A nanobody against a bacterial addiction module antitoxin

The starting design is a 116-residue nanobody modelled against the helices and N-terminal loop of a bacterial addiction module antitoxin. All structures and binding outcomes here are computed, and none has been checked by experiment.

Target: MTAPSKTFDFQDRDNLLRDPEQASIYLAECLEDGDMELFQEALRNVAKAQIGGVRAVAEQAHLSRENLYRALSKNGKPQLETVSKMLSALGLKFTVTPAHR

Starting nanobody: QLQLVESGGGLVQAGGSLRLSCTASGSTFAMGWFRQGPGKEREFVAYIYVKLGEEYYADSVKGRFTISRDNAKNTLYLQMNSLKSEDTAVYYCAAGEDLTLEFSVWGKGTRVTVSS

The two are predicted to dock like this:
Amino acid sequence: MTAPSKTFDFQDRDNLLRDPEQASIYLAECLEDGDMELFQEALRNVAKAQIGGVRAVAEQAHLSRENLYRALSKNGKPQLETVSKMLSALGLKFTVTPAHR
Amino acid sequence: QLQLVESGGGLVQAGGSLRLSCTASGSTFAMGWFRQGPGKEREFVAYIYVKLGEEYYADSVKGRFTISRDNAKNTLYLQMNSLKSEDTAVYYCAAGEDLTLEFSVWGKGTRVTVSS
Repeated sequence: MTAPSKTFDFQDRDNLLRDPEQASIYLAECLEDGDMELFQEALRNVAKAQIGGVRAVAEQAHLSRENLYRALSKNGKPQLETVSKMLSALGLKFTVTPAHR
Repeated sequence: QLQLVESGGGLVQAGGSLRLSCTASGSTFAMGWFRQGPGKEREFVAYIYVKLGEEYYADSVKGRFTISRDNAKNTLYLQMNSLKSEDTAVYYCAAGEDLTLEFSVWGKGTRVTVSS
């Protein structure tokens, strides 16, 4: 059995999630089925991938580390405003489109 | 357990085209193609998100290779055009089951040889 290359899997993922366009696609893929828990986990992965990690995201979002930690926890139920602030810190924003698919 | 089976490899002349296929036995989050040339490390070629169908390519293959997926057949494709000798490699299908983008499930590979 052939194992995946370490140089690709780790470096490419973090670099991918640092690009706002690619991060938006990744997050949208997680939301496609409306799974909010999956979306929250994906948002945690995007935040962790940023230069400076979750700490830098919290600073940019004007959130305490405590609030960000809670929002990113497995069982977290962050307010919509908190999610919006995190997205803005990542160079992203919510938009709403008709569900015609 | 998720299994991936590639097919479509073979011998082709430089400038030619070839289409690879990979059938998955279960659900995937993202699927991709990797390749390993003689004496080289395995390298990324392309991947696609299963639900939205968004695509990403390595610079070395942009404009020549197209990744696609038939959701009904649970099958991943790689259309390779304008092939060069440096495209000679064993091509592997790989999948990430959830958010990880850690392509942890791999096929056995299909060999592509590009002759001049």

Numbering runs sequentially along each chain, not by an antibody scheme. Binder F29 and Y49 lie against target Y26 and E29, while the backbone of binder V50, K51 and L52 hydrogen-bonds to that same glutamate. Binder L99 sits among target Y26, C30, L38, E41 and A42, and binder L101 meets target R13 and Y26. Binder E54 and Y56 rest on target I25 and Q22 respectively, and binder F34 and F103 cover target F8.

Round 1 makes the substitution K51N. The lysine lies along target E29, E32 and D33 and forms a salt bridge with D33. The change is predicted to be affinity-neutral, so the starting design remains the parent, the best design so far. In a shifted pose, the asparagine hydrogen-bonds to target E29 and D33, while binder Y47 reaches target F8 and binder D59 reaches target T7. These contacts may make up for the lost salt bridge.

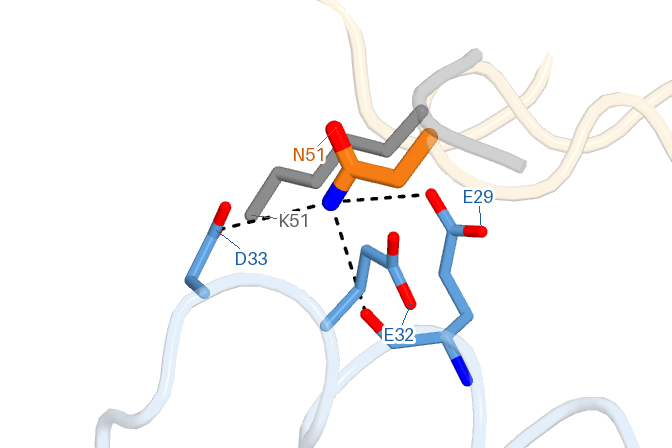
K51N beside target E29, E32 and D33, with the old binder laid onto the new pose, the old side chain gray, the new one orange and target residues blue. The close-ups each come from a single predicted structure, whose polar contacts are dashed; some don't hold up in repeat predictions, and the text doesn't count them.

Round 2 combines Y47A and E54Y. Binder Y47 only grazes target L16 and Q22, and E54 rests on target I25. Affinity is estimated to be higher than the parent's, and both substitutions carry forward. The pose shifts, bringing binder A47, Y49 and Y56 against target F10. Y56 also gains a hydrogen bond to target Q22, and Y54 lies on I25. The alanine may make room for the target's loop, and a ring may suit the nonpolar I25 better than a carboxylate, but this round cannot separate the two effects.

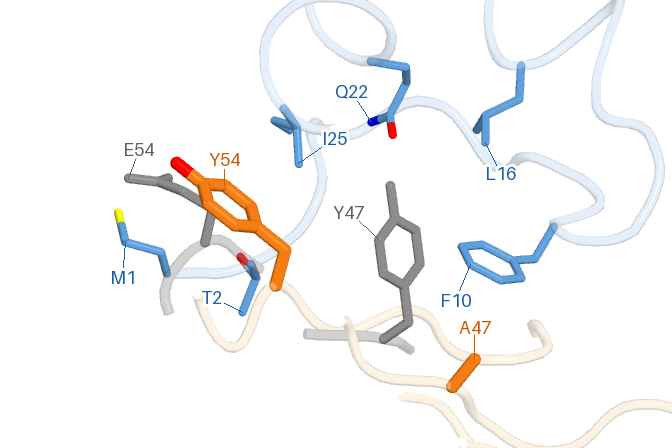
Y47A and E54Y with target F10, L16, Q22 and I25.

Round 3 tries G53L, at a glycine that only brushes target M1 and E29. The binder ends up with far worse predicted binding, and G53 stays. No reliable pose emerges, so there are no new contacts to read. The glycine directly follows the stretch of backbone that holds target E29, and this turn may need its flexibility or small size.

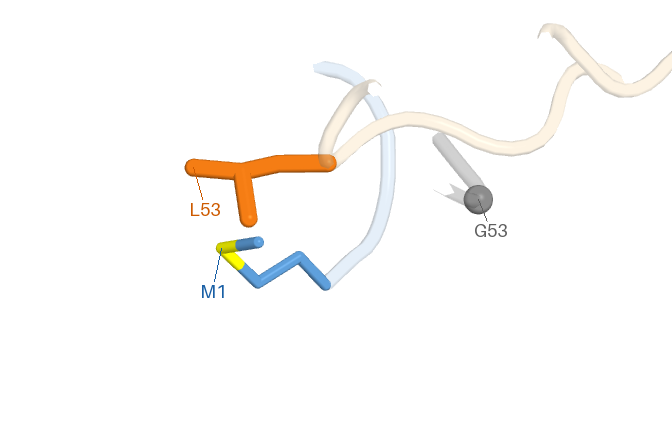
G53L near target M1, with the variant laid onto the parent's pose.

Round 4 tests K51R, replacing the lysine paired with target D33. For predicted binding the substitution is inconsequential, and the parent is unchanged. Arginine keeps the backbone hydrogen bond to target E29 and forms salt bridges with both E29 and D33. The extra pairing may add little because water competes for these charged groups.

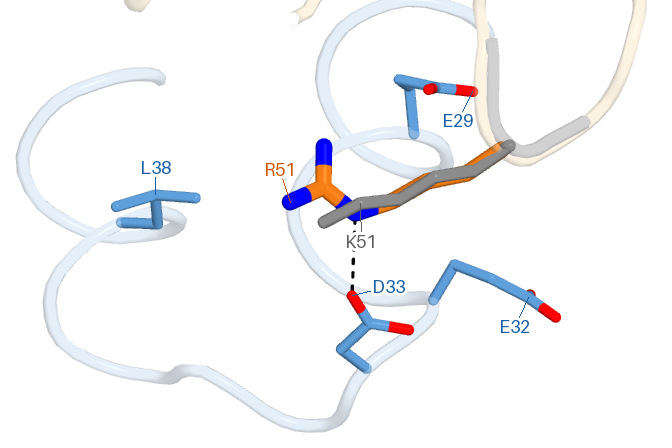
K51R with target E29, E32, D33 and L38.

Round 5 makes Y49R. The tyrosine lies across target F10, I25, Y26 and E29. Following this substitution, the binder is expected to bind far less tightly, so Y49 is kept. The variant cannot be placed on the target with confidence. Although acidic E29 is nearby, a flexible, charged chain is probably a poor replacement for a broad ring against I25 and Y26.

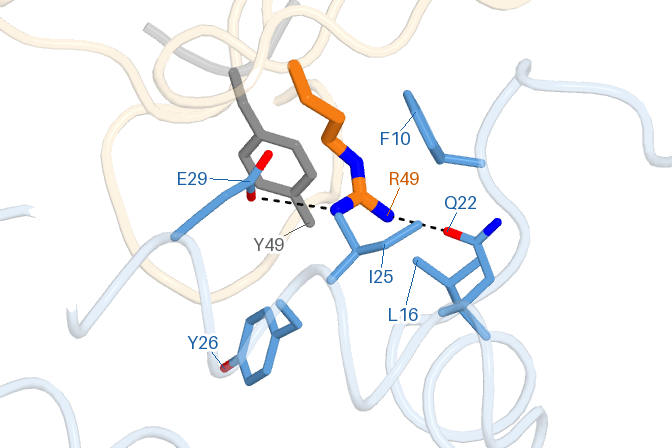
Y49R with target F10, I25, Y26 and E29.

Round 6 pairs Y56R with T100V. Binder Y56 contacts target F10 and hydrogen-bonds to Q22, while T100 hardly reaches target R13. Together they are predicted to reduce affinity sharply, and neither is retained. The binding geometry is unresolved. Losing the tyrosine is the more plausible cause, given its closer contact, but the valine could also disturb the loop carrying binder L99 and L101.

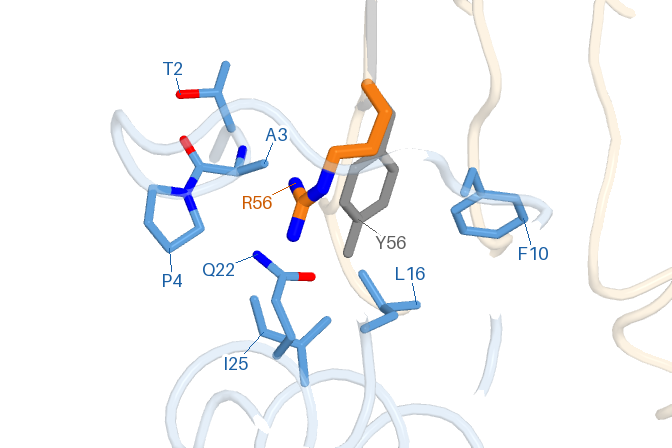
Y56R near target F10, L16, Q22 and I25, with the variant laid onto the parent's pose.

Round 7 combines Y49R and Y54E. Both tyrosines touch target I25, and Y49 also meets F10, Y26 and E29. Estimated affinity is far lower than that of the parent, which stands. Again there is no dependable pose. Y49R alone already causes a large predicted loss, so the contribution of Y54E cannot be judged.

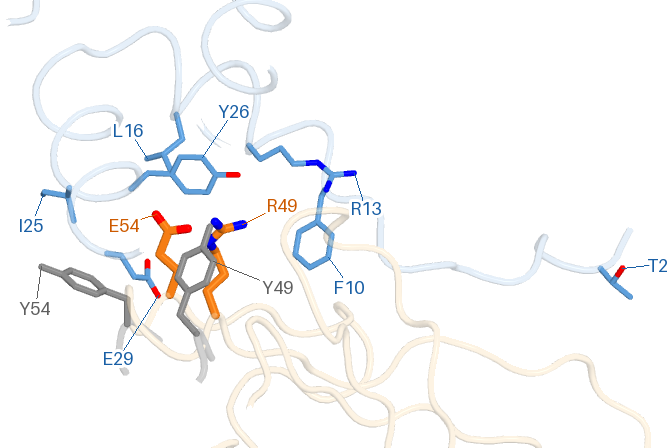
Y49R and Y54E with target F10, I25, Y26 and E29.

Round 8 tries L52T. The leucine lies against target A28, E29 and E32, with its backbone hydrogen-bonded to E29. The binder comes out binding better in the model and becomes the parent. Threonine keeps the backbone bond and adds a side-chain hydrogen bond to E29. As the pose shifts, binder L99 gains packing with target Y26 and a backbone bond to R13 but leaves C30, and binder F44 leaves target F10. A small hydroxyl-bearing side chain probably suits the two glutamates better than a greasy one.

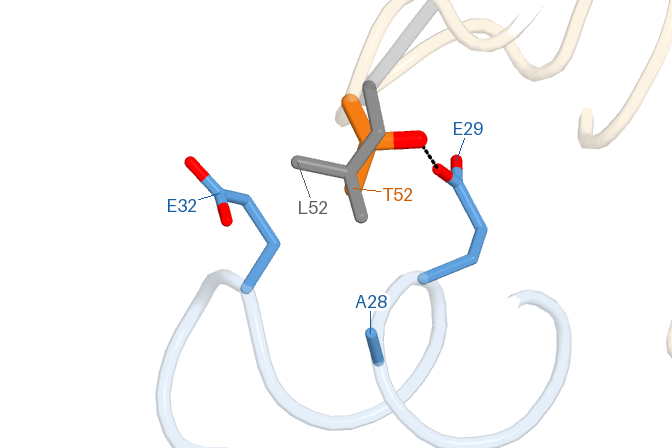
L52T with target A28, E29 and E32.

Round 9 makes G96A, at a position with no consistent target contact. The substitution is computed to be beneficial for binding and carries forward. The alanine has no consistent contact either. Elsewhere, binder L99 regains target C30 and loses its bond to R13, while binder A30 and Y49 lose target F10. These contacts do not explain the gain, though alanine may stiffen the loop that presents L99.

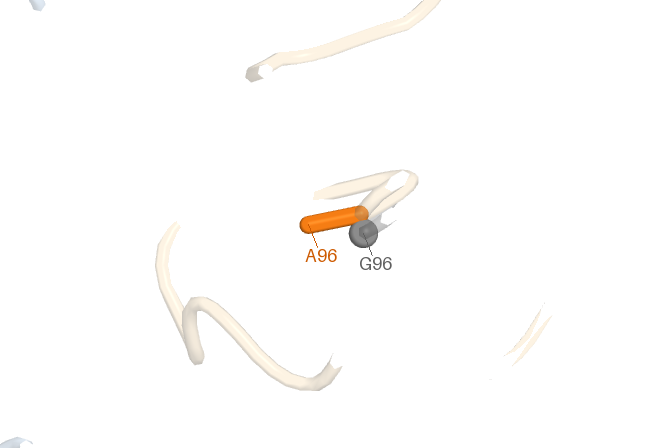
G96A, with no target residue close enough to be drawn.

Round 10 pairs A47Y with Y54K. Binder A47 now only skims target F8, and Y54 rests on target I25. With both changes, the binder is expected to bind about as tightly as the parent, which is kept. In a shifted pose, Y47 contacts target L16 and I25 and hydrogen-bonds to Q22, and K54 lies along I25 and A28. Binder Y56 leaves target F8 and trades its bond with Q22 for one with D19, while binder L101 reaches target L16. The new packing at position 47 may offset the loss of the ring at 54.

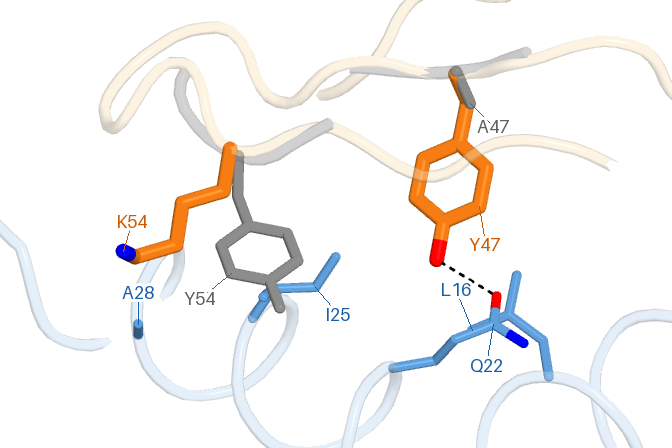
A47Y and Y54K with target L16, Q22, I25 and A28, the old binder laid onto the new pose.

Round 11 tests Y54I, replacing the ring that lies on target I25. This is an affinity-reducing change in the prediction, and Y54 stays. Isoleucine still touches I25 and also reaches target M1, so the contacts alone do not account for the loss. A branched side chain may cover I25 less well than a flat ring.

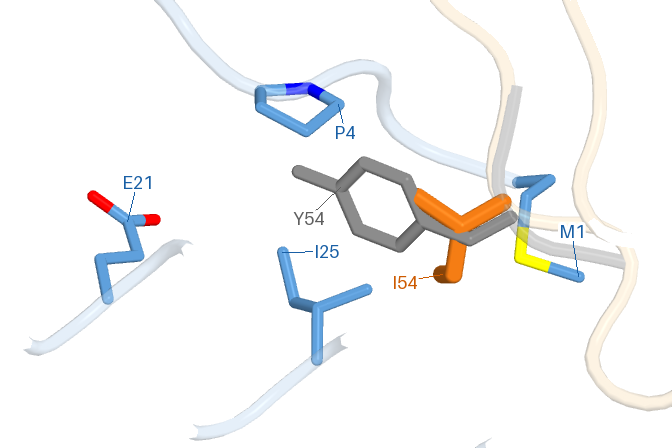
Y54I with target M1, P4, E21 and I25.

Round 12 makes L99F. The leucine nestles among target Y26, C30, L38, E41 and A42, with a backbone hydrogen bond to Y26. Affinity is estimated to fall below the parent's, so L99 is kept. Phenylalanine preserves the backbone bond and the contacts with L38, E41 and A42, but no longer packs against Y26 or C30. Binder A47 picks up target F10. The rigid ring seems too large to settle where leucine does.

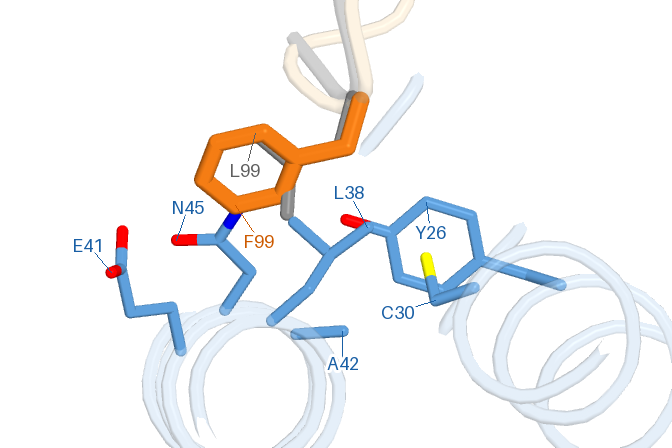
L99F with target Y26, C30, L38, E41, A42 and N45.

Round 13 tries K51R on the current parent, whose lysine still touches target E29 and E32 and pairs with D33. Modelled binding ends up about as good as before, and the lysine stays. Arginine retains the salt bridge to D33 and the backbone bond to E29. Binder A47 and Y56 gain target F10, and binder F44 loses target F8. The backbone bond, shared by lysine, arginine and asparagine, may matter more than which polar side chain is present.

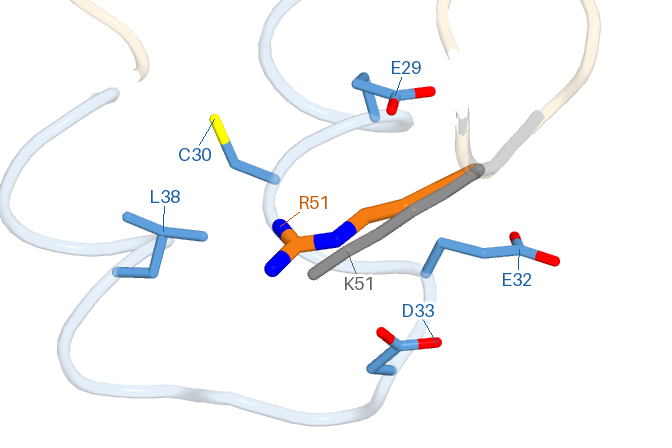
K51R with target E29, C30, E32, D33 and L38.

Round 14 tests Y49H, at the tyrosine spanning target I25, Y26 and E29. The substitution is very harmful to predicted binding and is dropped. The complex has no trustworthy arrangement to inspect. Histidine is aromatic but smaller and more polar, and together with the arginine result this suggests that the site needs tyrosine's broad nonpolar face.

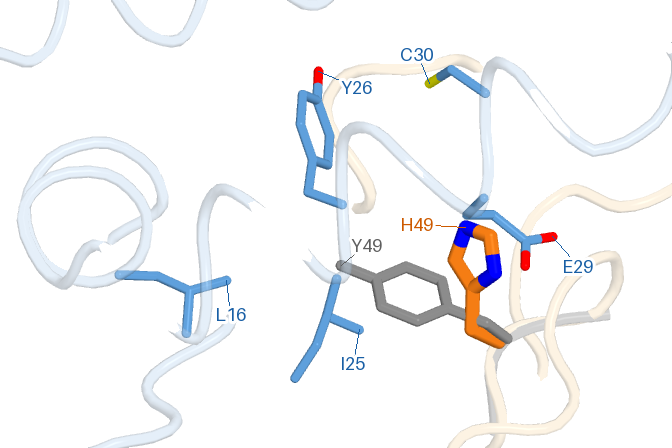
Y49H near target I25, Y26 and E29, with the variant laid onto the parent's pose.

Round 15 makes Y54G, at the tyrosine resting on target I25. After this change the binder is expected to hold the target less tightly, and the parent stands. Glycine scarcely reaches I25, the pose shifts, and binder Y56 gains target L16 but loses its hydrogen bond to Q22. The tyrosine probably both covers I25 and helps keep its neighbours in place.

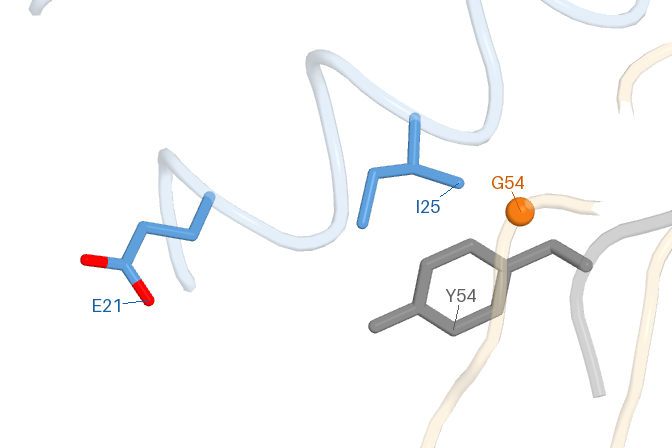
Y54G with target E21 and I25.

Round 16 tries L99W, replacing the leucine held among target Y26, C30, L38, E41 and A42. The change is predicted to reduce affinity and is not kept. Tryptophan retains the backbone bond to Y26 and touches L38, E41 and N45, but loses packing with Y26, C30 and A42. As with phenylalanine, the extra bulk appears to keep the side chain from seating fully.

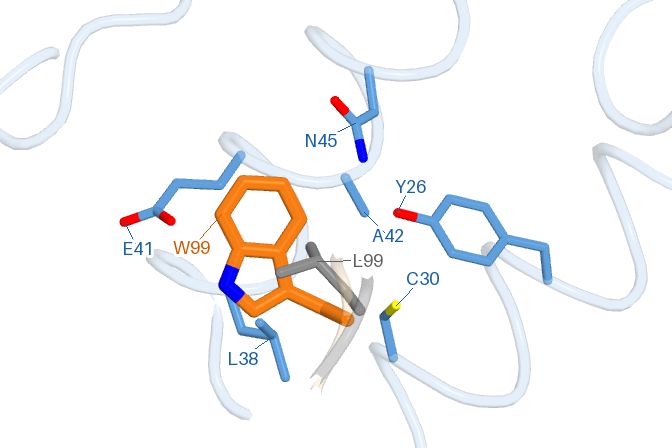
L99W with target Y26, C30, L38, E41, A42 and N45.

The best design overall is the parent from round 9, carrying Y47A, L52T, E54Y and G96A. Its predicted binding is far better than the starting design's, and its interface is modelled with confidence.

Final nanobody: QLQLVESGGGLVQAGGSLRLSCTASGSTFAMGWFRQGPGKEREFVAAIYVKTGYEYYADSVKGRFTISRDNAKNTLYLQMNSLKSEDTAVYYCAAAEDLTLEFSVWGKGTRVTVSS

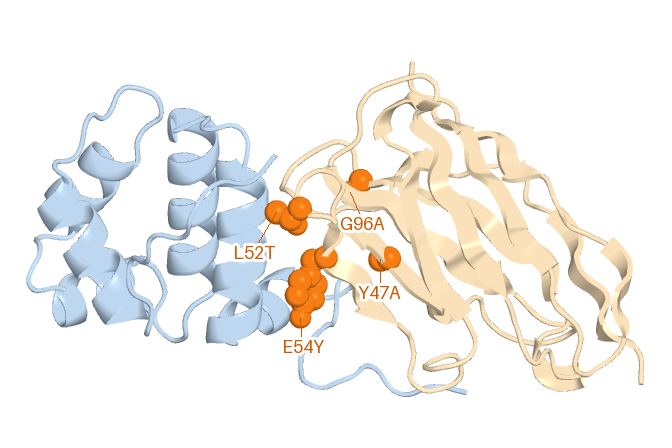
The final complex, with the target pale blue, the binder pale orange and the side chains that differ from the start as orange spheres.

The predictions favor a binder that covers target I25 and Y26 with aromatic rings and surrounds target E29 with hydrogen bonds. On the binder, that means tyrosine at 49 alongside F29, tyrosine at 54, and the backbone of residues 50 to 52 facing the glutamate, aided by threonine at 52. Leucine at 99 fits between target Y26, C30, L38 and A42. Binder F34, F44, Y56 and F103 meet target F8 and F10, with Y56 also bonding to Q22. Small residues are favored at 53 (glycine) and 96 (alanine), while alanine at 47 is supported only together with Y54. Position 51 accepts lysine, arginine or asparagine.

The predictions disfavor arginine or histidine at 49, leucine at 53, isoleucine or glycine at 54, large aromatic rings at 99, and Y56R combined with T100V. Although this face of the target carries several acidic residues, none of the arginines or lysines tried improves predicted binding, which suggests that shape and well-placed hydrogen bonds count for more than positive charge.